Recognition of Pneumocystis Med11 by an antibody Fv

The target is subunit 11 of the Mediator of RNA polymerase II transcription (Med11), from Pneumocystis. The site is almost entirely helical, with many acidic side chains set among leucines and several basic residues.

Target sequence: MDKVQSRLKQLNEIEKKISSLLREGGLAIEIIVKKSTTKEDESLLKDAFQSHVEKYMELLEDVSVQLRNQVKALEEDRVPINTIPKLQDFAREKNIENWKKVEMFLKKLQVEQKEL

Starting antibody Fv: VH: QVQLVQSGAEVKKPGSSVKVSCKASGGRIVFLELSWVRQAPGQGLEWMGWIEPLFGTTNYAQKFQGRVIITADESSNTAYMELNSLKSEDTAVYYCAKLGIGYDSSSGTYTNTGLDIWGQGTMVTVSS VL: DIVLTQTPLSLPVSLGDQASISCRSSQSLQRILSKARLHWYLQKPGQSPKLLIYKVSNRASGVPDRFSGSGSGTDFTLKISRVEAEDLGVYFCSQDTIFSTNTFGAGTKLELK

Binder residues are marked VH or VL for the heavy or light variable domain, and unmarked residues belong to the target. Numbering is sequential along each chain. All structures here are computed, so every effect on binding is a prediction rather than a measurement. Each design is compared with its parent sequence, the best found up to that point.

Histidine in place of VL Ile32, in CDR-L1, ranks lower than the starting sequence. Both residues lie against Glu61 and hydrogen-bond to it through the backbone, so the contacts do not explain the difference. Isoleucine stays.

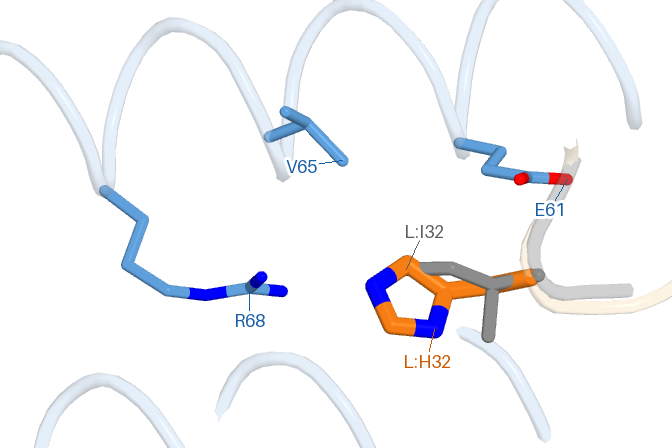
Histidine (orange) in place of VL Ile32 (gray), with target residues Glu61, Val65 and Arg68 in blue. Each close-up shows one of several predicted models, with close polar atoms joined by dashes; the text counts only contacts that most of the models share.

With isoleucine in place of VH Arg28, in CDR-H1, the modelled interface deteriorates sharply. The arginine rests against Asp41 and forms a salt bridge with it, which a hydrocarbon side chain cannot do. That loss is a plausible cause, but the variant cannot be placed reliably on the target, so its contacts are unknown. The replacement is discarded.

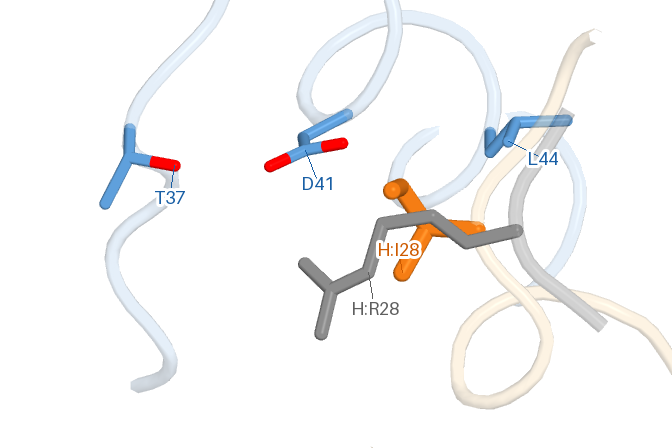
Isoleucine in place of VH Arg28, with Thr37, Asp41 and Leu44.

Proline in place of VL Ile32 is predicted to be harmful. It touches Glu61 and Val65 but loses the backbone hydrogen bond to Glu61, consistent with its lack of an amide hydrogen. VL Ser34 gains hydrogen bonds to Glu61, while VH Phe55 parts from His52 and VH Thr57 from Arg23. Since histidine keeps the backbone bond and also ranks lower, the shape of isoleucine may itself matter, and it is retained.

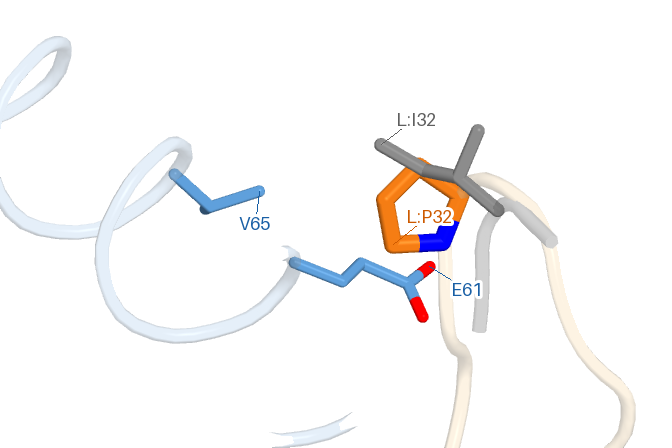
Proline in place of VL Ile32, with Glu61 and Val65.

Valine in place of VL Phe99, in CDR-L3, leaves the ranking about the same. The ring lies against Lys17, Ser20 and Leu59, whereas valine meets Leu59 and Asp62. An aromatic group thus seems dispensable when a nonpolar side chain still reaches Leu59. The parent sequence is unchanged.

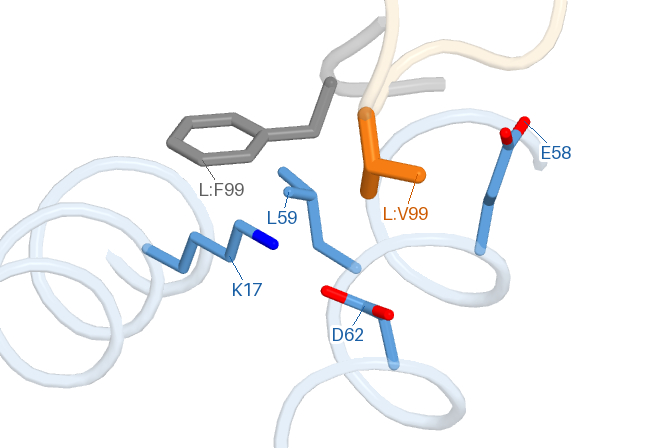
Valine in place of VL Phe99, with Lys17, Leu59 and Asp62.

Asparagine in place of VH Tyr110, in CDR-H3, together with isoleucine in place of VL Leu33, in CDR-L1, is predicted to be harmless. The VH residue hydrogen-bonds to Gln50 through its backbone, and that bond survives the change of side chain. The VL residue gives up its packing and backbone bond with Glu61 and now only grazes it. Neither replacement is carried forward.

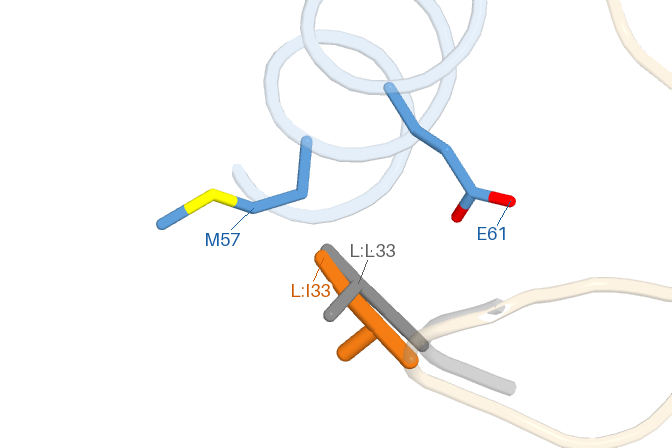
Isoleucine in place of VL Leu33, with Met57 and Glu61.

A design with valine in place of VH Arg28 and aspartate in place of VH Leu54, in CDR-H2, ranks far lower and is dropped. Valine cannot supply the salt bridge to Asp41, and aspartate puts a charge where leucine lay against Ile31 and Lys34. Either could be costly, but no dependable model of the complex emerges, and their effects cannot be separated.

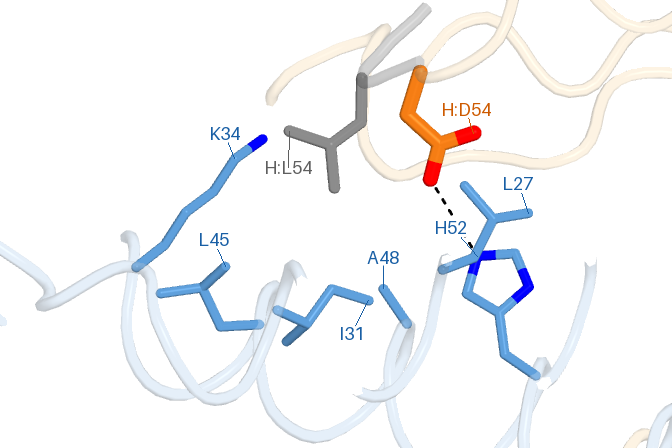
Aspartate in place of VH Leu54, with Leu27, Ile31, Lys34 and His52.

With valine in place of VH Ile101 and serine in place of VH Asn112, both in CDR-H3, the modelled interface improves. Valine preserves the contact with Asp47. The asparagine lay against Ser51 and Glu54 and hydrogen-bonded to Ser51; the shorter serine instead bonds to Glu54, while keeping the backbone bond to that residue. VL Phe99 also loses touch with Lys17 and Ser20. A hydroxyl is a good partner for a carboxylate and may contribute, though the gain belongs to the pair of replacements. This design becomes the parent sequence.

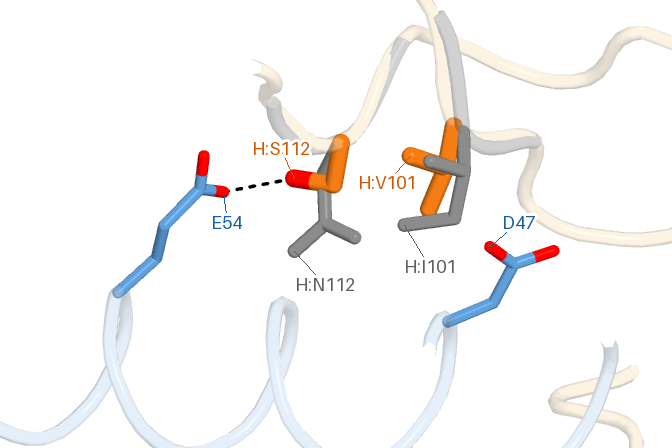
Serine in place of VH Asn112 and valine in place of VH Ile101, with Asp47 and Glu54.

Asparagine in place of VL Arg31, in CDR-L1, ranks about level with the new parent sequence. Arginine forms salt bridges with Glu58, Glu61 and Asp62, while asparagine merely brushes the glutamates. Compensation is possible, since VL Arg37 gains a salt bridge to Glu58 and VL Phe99 returns to Lys17 and Ser20. The replacement is not adopted.

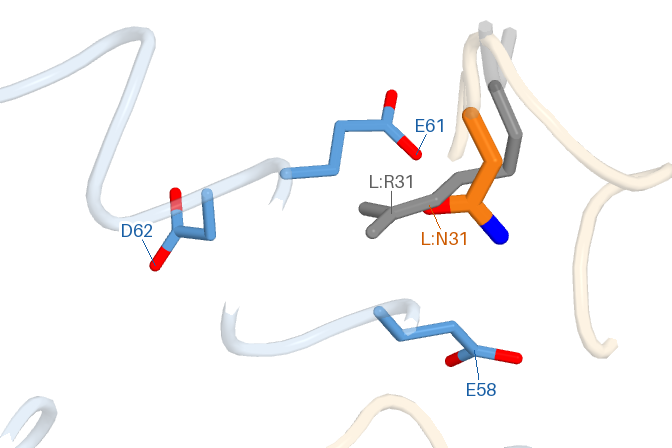
Asparagine in place of VL Arg31, with Glu58, Glu61 and Asp62.

Alanine in place of VH Ser112 ranks lower. The backbone bond to Glu54 persists, but the side-chain bond disappears, as does the backbone bond from VH Tyr110 to Gln50, although VL Arg31 gains packing against Glu58. Because alanine is serine without its hydroxyl, the comparison suggests that small size alone is insufficient here. Serine stays.

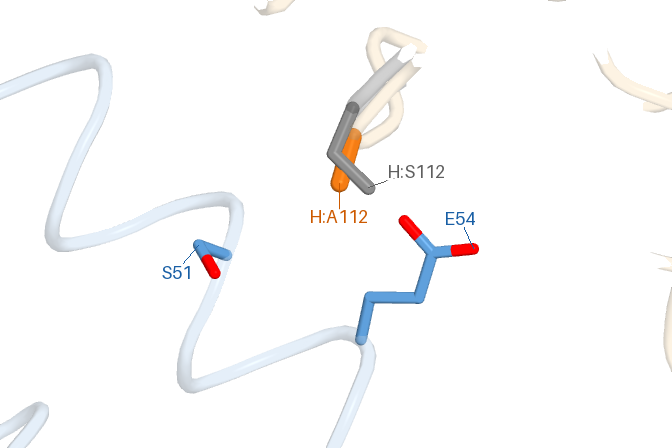
Alanine in place of VH Ser112, with Ser51 and Glu54.

With valine in place of VH Phe31, in CDR-H1, the modelled interface deteriorates. Phenylalanine spans Asp41, Leu44 and Leu45, but valine reaches only the leucines. The broad ring probably covers this largely nonpolar patch more fully, and it is kept.

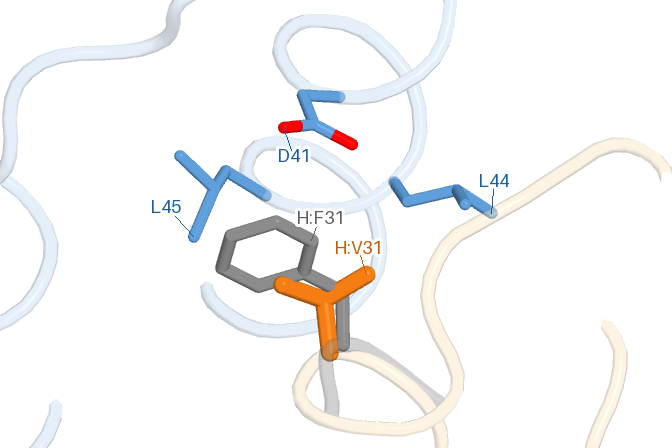
Valine in place of VH Phe31, with Asp41, Leu44 and Leu45.

Tryptophan in place of VH Gly27, in CDR-H1, combined with asparagine in place of VH Ser112, is predicted to be harmful. Tryptophan settles against Leu44, which glycine scarcely reaches, but VH Leu32 loses its own contact there. Asparagine recovers the bond to Ser51 at the expense of the side-chain bond to Glu54. Either exchange could account for the result, and the parent sequence stands.

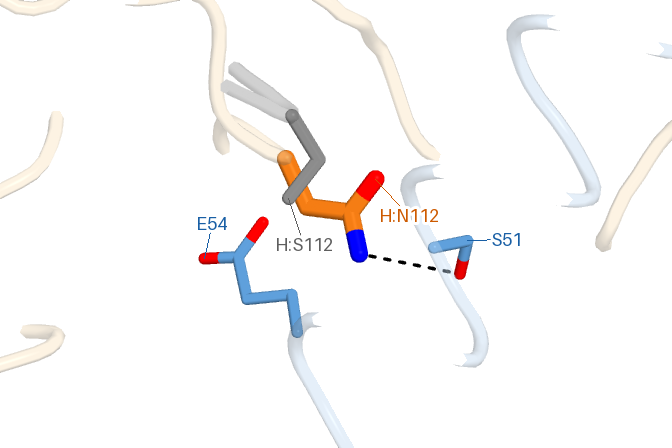
Asparagine in place of VH Ser112, with Ser51 and Glu54.

A design with tyrosine in place of VL Arg31 and asparagine in place of VL Arg37, both in CDR-L1, ranks lower and is set aside. Tyrosine lies along Glu58 and Glu61 without the former salt bridges, and asparagine trades a salt bridge with Glu54 for a hydrogen bond to Glu58. Elsewhere, VL Lys55 gains a salt bridge to Glu58 and VH Leu54 leaves Ile31. Removing two positive charges beside this acidic surface may be more than neighbouring residues can offset.

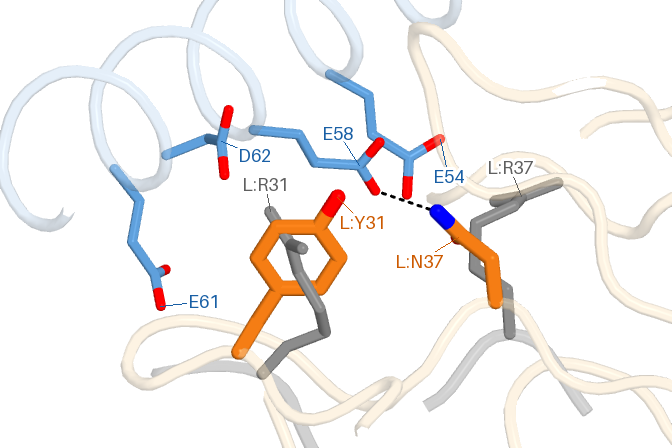
Tyrosine in place of VL Arg31 and asparagine in place of VL Arg37, with Glu54, Glu58, Glu61 and Asp62.

With asparagine in place of VH Ser112 and arginine in place of VL Leu33, the modelled interface deteriorates. Arginine keeps leucine's contact with Met57 and backbone bond to Glu61 but adds no salt bridge. Asparagine again turns its side-chain bond toward Ser51 rather than Glu54. The recurrence points to the loss of serine, although asparagine is never tested alone. Neither replacement is kept.

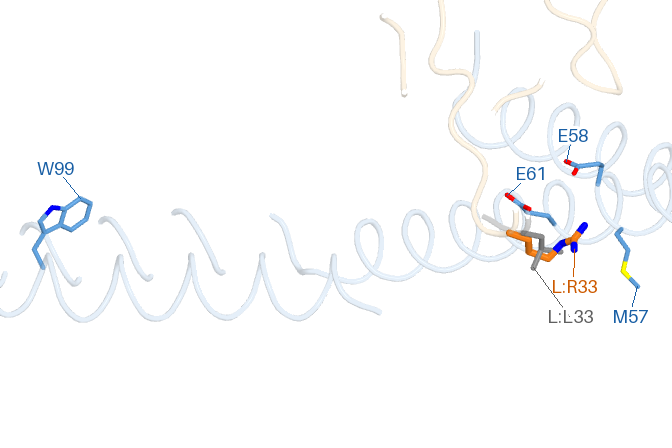
Arginine in place of VL Leu33, with Met57, Glu58 and Glu61.

Valine in place of VL Ile98, in CDR-L3, is predicted to be helpful. Although smaller by one carbon, it keeps the contacts with Lys55 and Glu58 and adds Leu59. VL Arg31 and VL Arg37 both come to rest against Glu58, the latter forming a salt bridge. The reduced bulk may let the VL loops fit more closely against the helix. This design becomes the parent sequence.

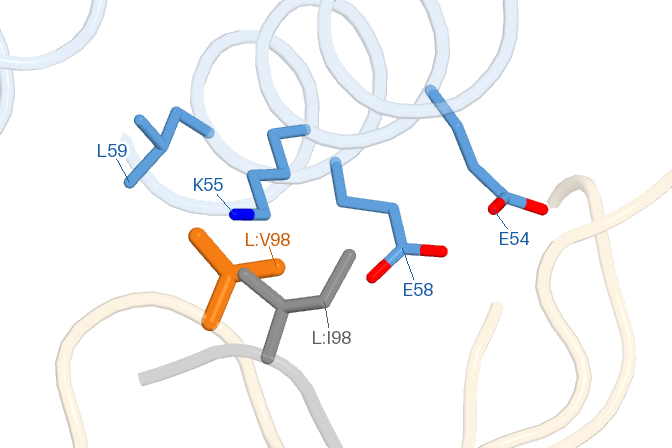
Valine in place of VL Ile98, with Lys55, Glu58 and Leu59.

Leucine in place of VL Phe99 ranks higher and is carried forward. In this parent sequence the ring touches Lys16, Lys17, Ser20 and Leu59; leucine keeps only Ser20 and Leu59. It may offer a better fit, reaching Ser20 as valine did not while staying clear of the lysines, though valine was tested in an earlier background.

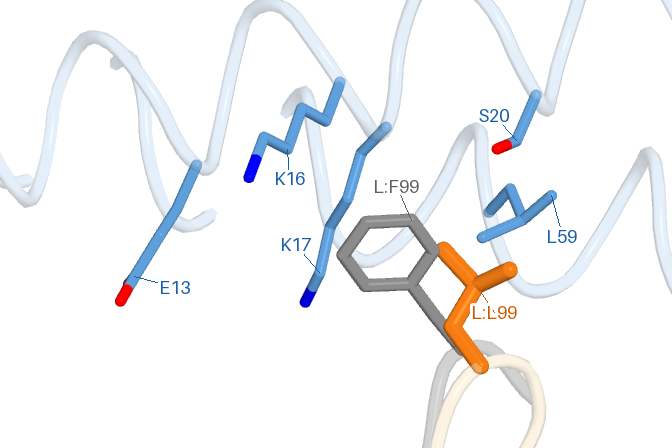
Leucine in place of VL Phe99, with Lys16, Lys17, Ser20 and Leu59.

The best design overall combines VH Val101, VH Ser112, VL Val98 and VL Leu99. It ranks far higher than the starting sequence, and its interface is predicted with confidence.

Final sequence: VH: QVQLVQSGAEVKKPGSSVKVSCKASGGRIVFLELSWVRQAPGQGLEWMGWIEPLFGTTNYAQKFQGRVIITADESSNTAYMELNSLKSEDTAVYYCAKLGVGYDSSSGTYTSTGLDIWGQGTMVTVSS VL: DIVLTQTPLSLPVSLGDQASISCRSSQSLQRILSKARLHWYLQKPGQSPKLLIYKVSNRASGVPDRFSGSGSGTDFTLKISRVEAEDLGVYFCSQDTVLSTNTFGAGTKLELK

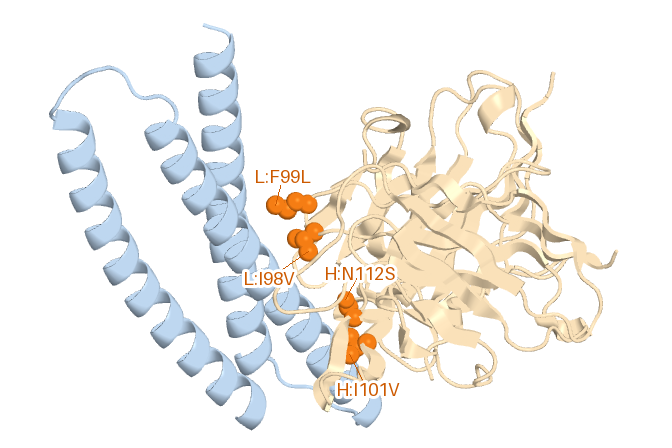
The whole final complex, with the target pale blue, the binder pale orange and the side chains that differ from the start as orange spheres.

Against this target, the predictions favor hydrogen-bond donors and positive charge along the acidic stretch from Glu54 to Asp62. Glu54 takes hydrogen bonds from VH Thr111 and VH Ser112, where a small hydroxyl-bearing side chain is preferred, and salt bridges from VL Arg37 and VL Lys55. Glu61 is held by the CDR-L1 backbone, with isoleucine favored at VL position 32. Near Leu59, modest aliphatic side chains do best: valine at VL position 98 and leucine at VL position 99.

Around Asp41, Leu44 and Leu45, the predictions favor the ring of VH Phe31 and the long side chain of VH Arg28, which still touches Asp41 in the final model but without a salt bridge. VH Phe55 covers Leu27 and Ile31, VH Glu33 pairs with Lys55, and VH Glu52 bonds to His52, though no design tests these positions. The changes to avoid, on the modelled evidence, are branched hydrocarbons at VH position 28, a small side chain at VH position 31, loss of the hydroxyl at VH position 112, histidine or proline at VL position 32, and removal of both CDR-L1 arginines together.